# Design review: a minibinder for a Cyclophyllidea CXXC zinc binding protein

Target, the CXXC motif containing zinc binding protein (possibly one domain of it): MPLFDLLFSARLEGVRELLPSGEDFRWYIKVKCTNCMEEHENVVYVCALEQEPIKGSRGLTNLKLKCKFCGRENSADIVEGSVKAYHEEESEKMRPIVRFECRGLEPLTFSPRVGWRVVSSSNSATVFDDVDLGQGEWADYDEAGDQCVEIFDVTSEFCKVASAPHK

Starting binder, 64 residues: MPIFKLRMDDGSIKEYSFKKLERGGKTVYEVTERYRNRERRYIVSEEEFKEIYKRVIARLKAQQ

Computed backbone of the complex, before any changes:
Amino acid sequence: MPLFDLLFSARLEGVRELLPSGEDFRWYIKVKCTNCMEEHENVVYVCALEQEPIKGSRGLTNLKLKCKFCGRENSADIVEGSVKAYHEEESEKMRPIVRFECRGLEPLTFSPRVGWRVVSSSNSATVFDDVDLGQGEWADYDEAGDQCVEIFDVTSEFCKVASAPHK
Amino acid sequence: MPIFKLRMDDGSIKEYSFKKLERGGKTVYEVTERYRNRERRYIVSEEEFKEIYKRVIARLKAQQ
């Protein structure tokens, strides 16, 4: 059963927490079909609120794609409970922030966009919603906490999950 | 601190970067501005830095 962790790293300054916020958050990814090894032409997204029926099943999936080359219907799902916030103590370290279950797909790259929530490290704990990381960085000023809030050096990679139990 | 890139009216990019320094137990900032192959560097107080930073942020938001 192929599971993939999205490992994420960013440099945080003045930021306590960075969160992919809400079930409507869109995980934009490039994928390829594992049957014919053809990359899907367009960036697609997986979203927890979006569900489609699987042909011949009562099951639902967050993303359903038919391969243009081999015709196989493939899918990807967000593993329930796998979405994690990225915290200040993790700054500059690769950490898993979501897990996907992929059937016939291999995720290749992640493109962060809008929908992130940022909590300032100040005592005011000022919240910034719908933060856009599409340029690999973001900055604002926490007026209540009288400090800069900054995110930069954003990078990510997919890692296939080993079949052995892991802590 | 990231490098802040502002789109100017002439279509070129103006870059701001900031470096936190300590002088005599007080925090000051070195501001570097790069625009049209010219560079300006100057030292400002922490209070002045915050004013500049907020103006840069406000202008970036206006360009989104």

The site is mostly strand, centred on target residues Trp138 to Tyr141 and Asp146 to Phe152, with Arg11, Glu13 and the loop residues Glu137 and Glu143 alongside. It mixes acidic side chains with nonpolar and aromatic ones. The binder meets it with helix 1 and its N-terminal residues.

All structures and binding outcomes here are computed, not measured. Each trial edits the best binder so far, called the reference.

Trial 1. With Lys50 to Arg in helix 1, predicted affinity falls sharply relative to the reference. The lysine lies against target Tyr141 and Asp146 and forms a salt bridge with the latter, while the variant has no reliable binding mode. Arginine keeps the charge, so its longer reach and broader tip may be the difficulty.

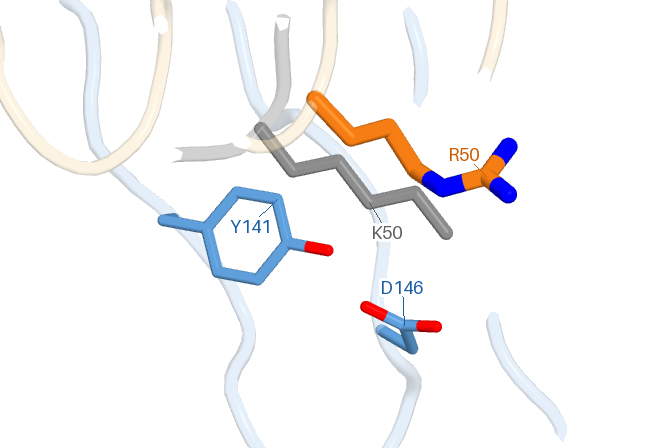
Lys50 to Arg near target Tyr141 and Asp146, with the old side chain gray, the new one orange and target residues blue. The close-ups each come from a single predicted structure, whose polar contacts are dashed; the text follows the consensus of the predictions, so the two can differ.

Trial 2. Lys61 to Glu, further along the helix, is predicted to bind far more loosely than the reference. Lys61 pairs with target Asp140, and the variant cannot be placed with confidence. Two carboxylates facing each other probably turn attraction into repulsion.

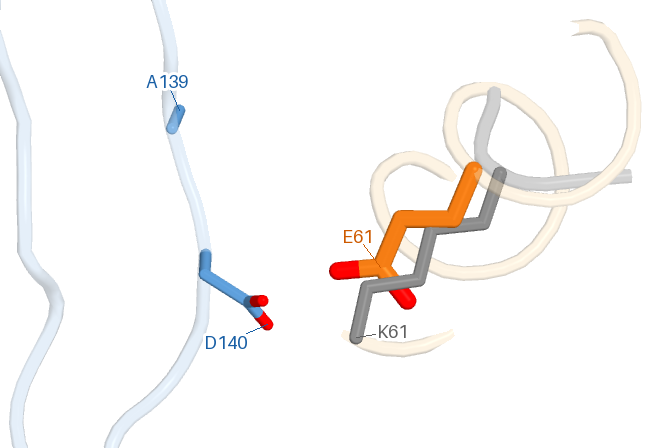
Lys61 to Glu near target Ala139 and Asp140, with the variant laid onto the reference pose.

Trial 3. If helix residue Tyr53 is changed to Trp, binding is expected to be poorer. The tyrosine sits against target Tyr141, Cys148 and Glu150, hydrogen bonding to the glutamate. With tryptophan the placement becomes uncertain, suggesting that a double ring is too large here.

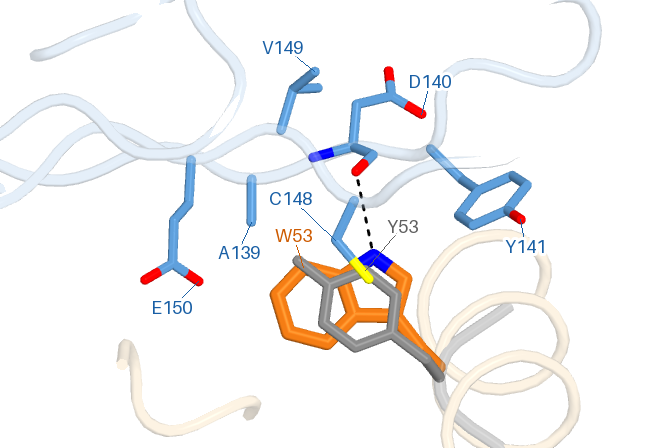
Tyr53 to Trp among target Ala139 to Tyr141 and Cys148 to Glu150.

Trial 4. Ile57 to Phe is predicted to reduce affinity greatly. One helical turn beyond Tyr53, the isoleucine rests on target Ala139 and Asp140. No dependable complex emerges with phenylalanine, whose rigid ring may hold the helix off the strand.

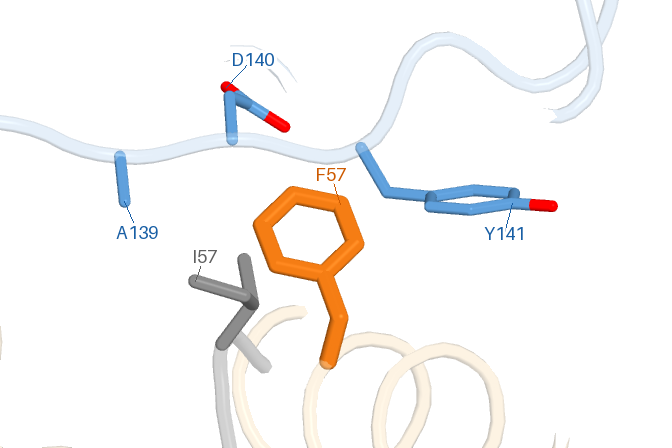
Ile57 to Phe beside target Ala139, Asp140 and Tyr141.

Trial 5. The Lys50 to Leu variant is modelled as associating much less readily than the reference. Its position on the target is unresolved, and leucine cannot replace the salt bridge to target Asp146. Together with the arginine result, this suggests that both the charge and the slender shape of lysine matter.

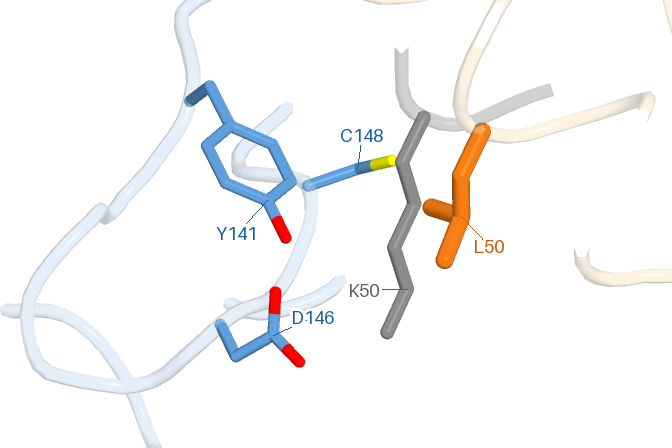
Lys50 to Leu near target Tyr141, Asp146 and Cys148.

Trial 6. After Arg40 to Lys in strand 4, predicted affinity is essentially maintained. Neither side chain makes lasting contact with the target, which probably explains the indifference. The reference keeps Arg40.

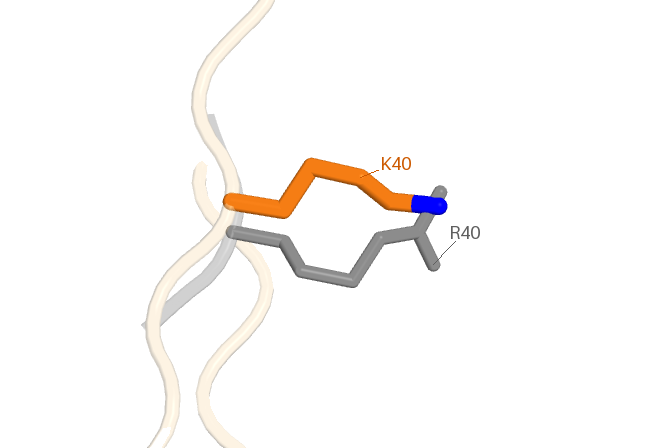
Arg40 to Lys, with no target residue close enough to draw.

Trial 7. Phe4 to Leu in strand 1 is predicted to bind more loosely than the reference. The ring covers target Ala139, which leucine only grazes. Binder Lys50 also loses contact with target Tyr141, and binder Lys54 loses its salt bridge to target Glu143, so the ring may help seat the whole helix.

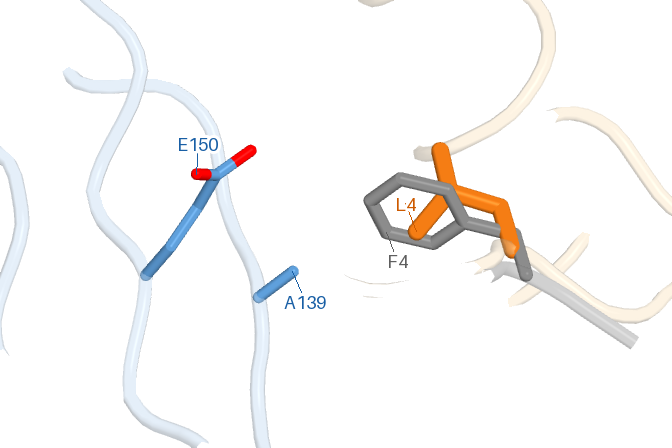
Phe4 to Leu near target Ala139 and Glu150.

Trial 8. If Lys54 in the helix becomes Met, predicted binding is much poorer. The lysine runs along target Tyr141 and ends in a salt bridge with Glu143, whereas the variant finds no convincing pose. Methionine is similarly long and flexible, which points to the missing charge.

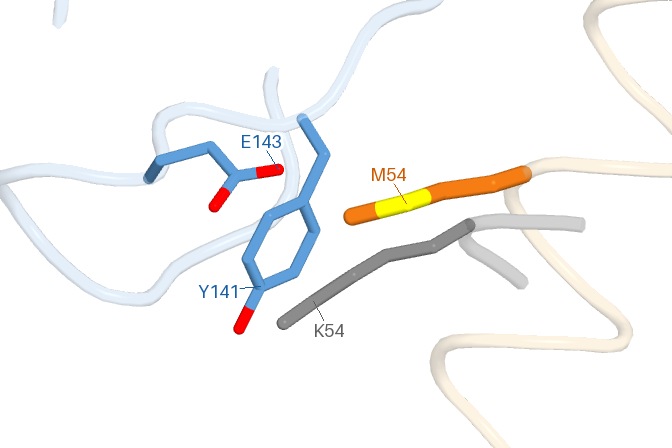
Lys54 to Met beside target Tyr141 and Glu143.

Trial 9. Phe49 to Lys in the helix is predicted to enhance affinity. Lysine retains the ring's contact with target Cys148 and adds a salt bridge to Glu150, a plausible source of the gain. The pose also shifts: binder Met1 leaves target Glu150, binder Pro2 leaves Glu150 and Phe152, and binder Ile3 settles against target Glu137, Ala139 and Phe152. This variant becomes the reference.

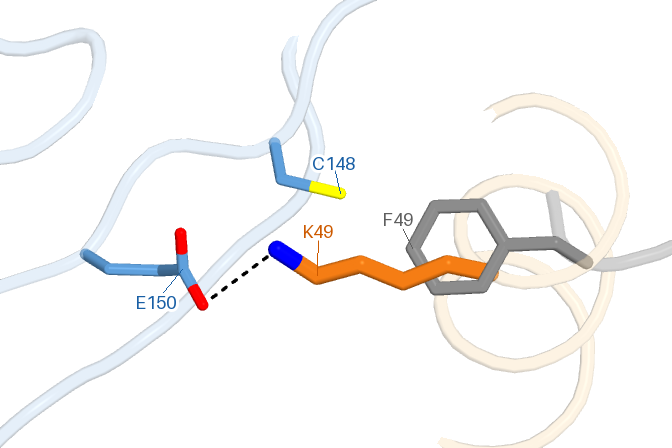
Phe49 to Lys beside target Cys148 and Glu150.

Trial 10. The Lys54 to Glu variant is expected to associate far less readily. In the shifted reference, Lys54 still lies on target Tyr141 but pairs with Asp146. Glutamate leaves the complex poorly defined, probably because it brings negative charge toward target Glu143 and Asp146.

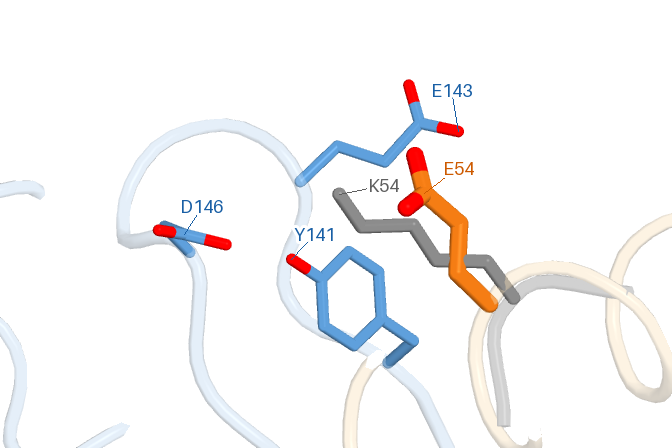
Lys54 to Glu near target Tyr141, Glu143 and Asp146.

Trial 11. With Ile3 to Thr in the N-terminal loop, computed affinity holds about level. Isoleucine's packing against target Glu137, Ala139 and Phe152 gives way to a backbone hydrogen bond with Glu137. Binder Pro2 moves onto target Ala139, Glu150 and Phe152, while binder Ile57 loses touch with target Tyr141. These exchanges seem to cancel, and the reference keeps Ile3.

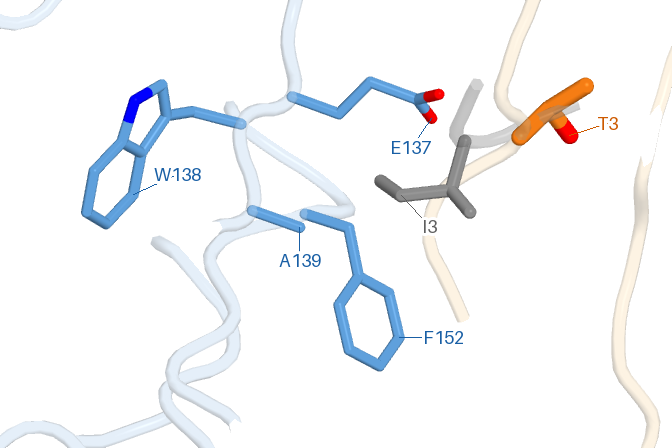
Ile3 to Thr near target Glu137, Trp138, Ala139 and Phe152.

Trial 12. Met1 to Gln is probably indistinguishable from the reference in predicted binding. Methionine leans on target Glu137 and glutamine merely brushes it, so that contact appears to contribute little. The edit is not carried forward.

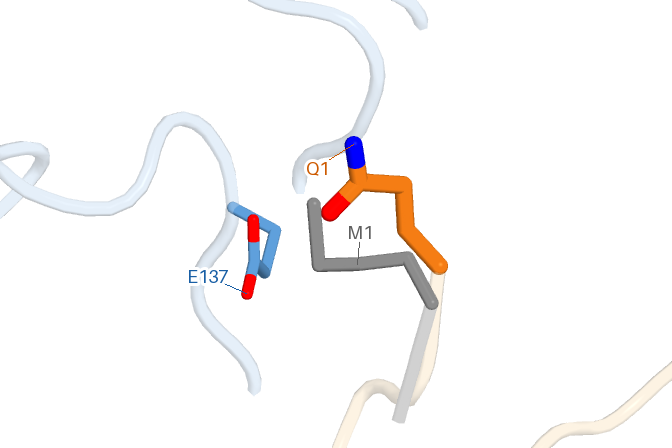
Met1 to Gln beside target Glu137.

Trial 13. If Met1 is changed to Gly, binding is predicted to be better. Methionine's contact with target Glu137 dwindles to a light touch on Glu137 and Phe152. Binder Pro2 takes up target Ala139, Glu150 and Phe152 as binder Ile3 gives up its packing. Glycine may let the terminus settle more easily, but a similar exchange brings no gain in trial 11, so contacts alone do not explain the result. The variant becomes the reference.

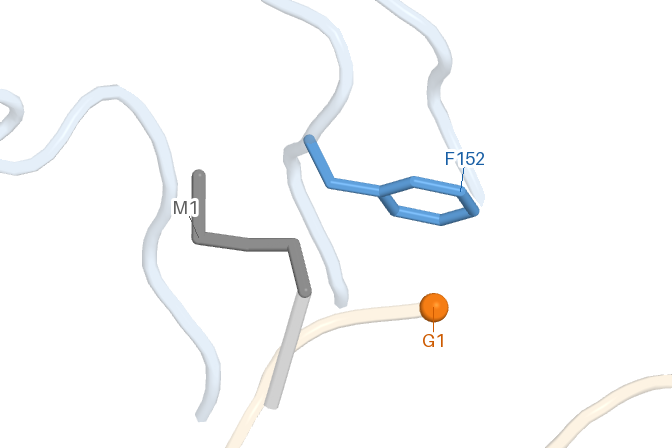
Met1 to Gly near target Phe152, with the old binder laid onto the new pose.

Trial 14. Lys49 to Pro is predicted to reduce affinity sharply. The lysine touches target Cys148 and pairs with Glu150, while the proline variant has no trustworthy placement. Phenylalanine also lacks the charge yet is tolerated here, so proline's shortness or its distortion of the helix probably adds to the loss.

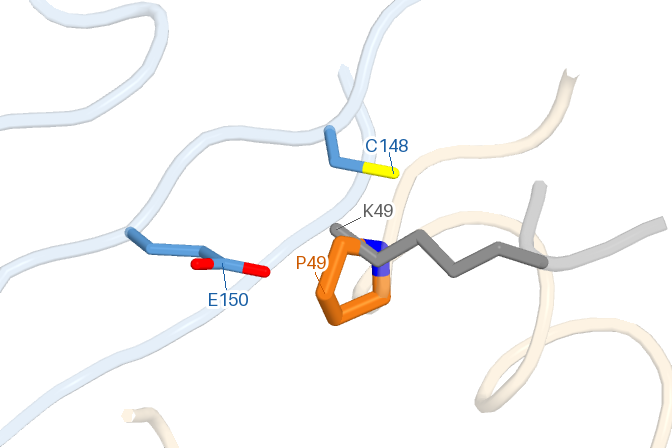
Lys49 to Pro near target Cys148 and Glu150, with the variant laid onto the reference pose.

Trial 15. The Lys54 to Trp variant is modelled as associating much less readily. Lys54 now rests on target Tyr141 without a steady salt bridge, yet tryptophan yields no clear binding mode. Bulk may contribute, but all three replacements remove positive charge, suggesting that it matters near this acidic patch even without a fixed partner.

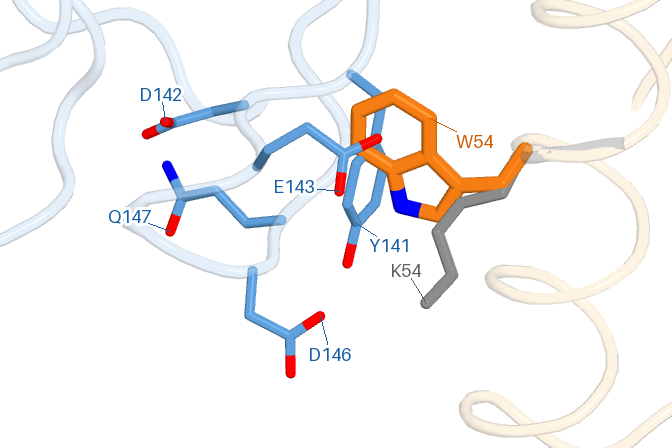
Lys54 to Trp near target Tyr141 to Glu143, Asp146 and Gln147, with the variant laid onto the reference pose.

Trial 16. With Tyr53 to Phe, predicted affinity increases. In the reference, the tyrosine hydrogen bonds to the backbone of target Asp140 and Val149 and packs against Asp140, Tyr141, Cys148 and Glu150. Phenylalanine loses the hydrogen bonds, keeps the packing and adds Ala139. Given the tryptophan result, the space seems to suit a compact ring, and the hydroxyl may cost more to bury than its bonds repay. This variant becomes the reference.

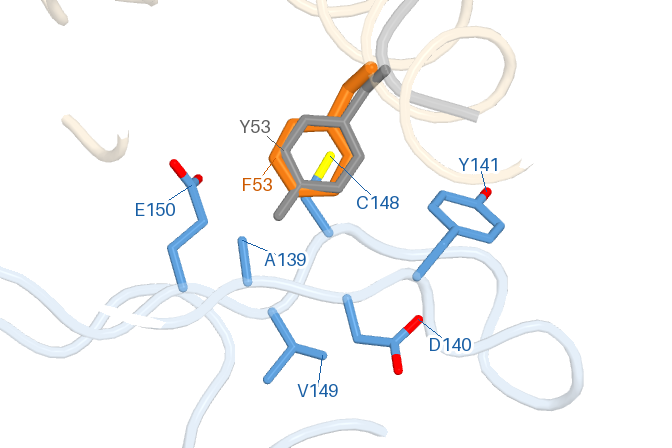
Tyr53 to Phe among target Ala139 to Tyr141 and Cys148 to Glu150.

Trial 17. Lys61 to His is predicted to bind about as tightly as the reference. A hydrogen bond to target Asp140 replaces the salt bridge. Set against the glutamate result, this suggests that a hydrogen bond donor suffices where an acid does not. The reference keeps Lys61.

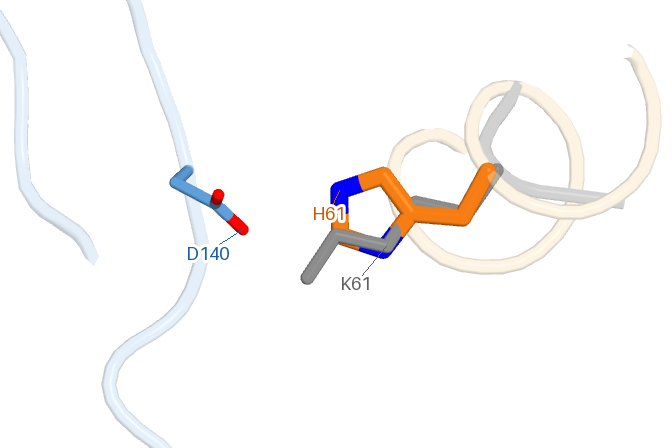
Lys61 to His beside target Asp140.

The best design comes from trial 16 and carries Met1 to Gly, Phe49 to Lys and Tyr53 to Phe. It is predicted to bind far better than the starting binder, with a confidently modelled interface.

Final binder: GPIFKLRMDDGSIKEYSFKKLERGGKTVYEVTERYRNRERRYIVSEEEKKEIFKRVIARLKAQQ

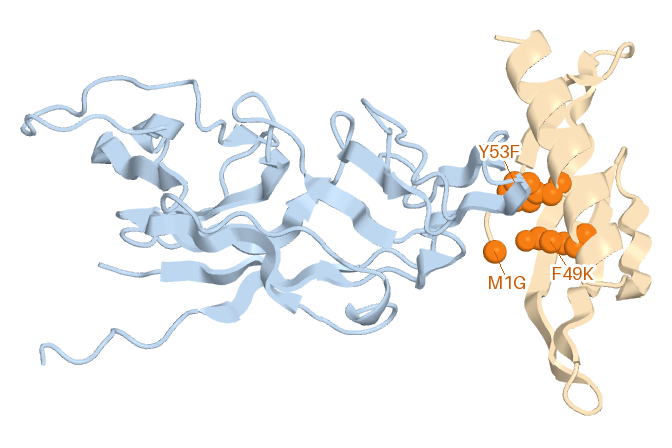
The final complex, with the target pale blue, the binder pale orange and side chains that differ from the start shown as orange spheres.

The predictions favor a helix with a compact nonpolar centre flanked by lysines. At the centre, binder Phe53 covers target Ala139, Asp140, Tyr141, Cys148 and Glu150, and binder Ile57 rests on Asp140. Around them, the binder needs Lys49 for target Cys148 and Glu150, Lys50 for Tyr141 and Asp146, and Lys54 along Tyr141. Position 61 takes either lysine or histidine opposite target Asp140.

Outside the helix, the predictions favor glycine at binder position 1 and a ring at position 4 over target Ala139, while position 3 accepts isoleucine or threonine. Binder Pro2 lies on target Ala139, Glu150 and Phe152, and binder Lys20 pairs with target Glu13, though neither is tested by an edit.

The edits to avoid, on these predictions, are acids at binder positions 54 and 61, loss of charge at 50 or 54, arginine at 50, extra bulk at 53 or 57, leucine at 4 and proline at 49.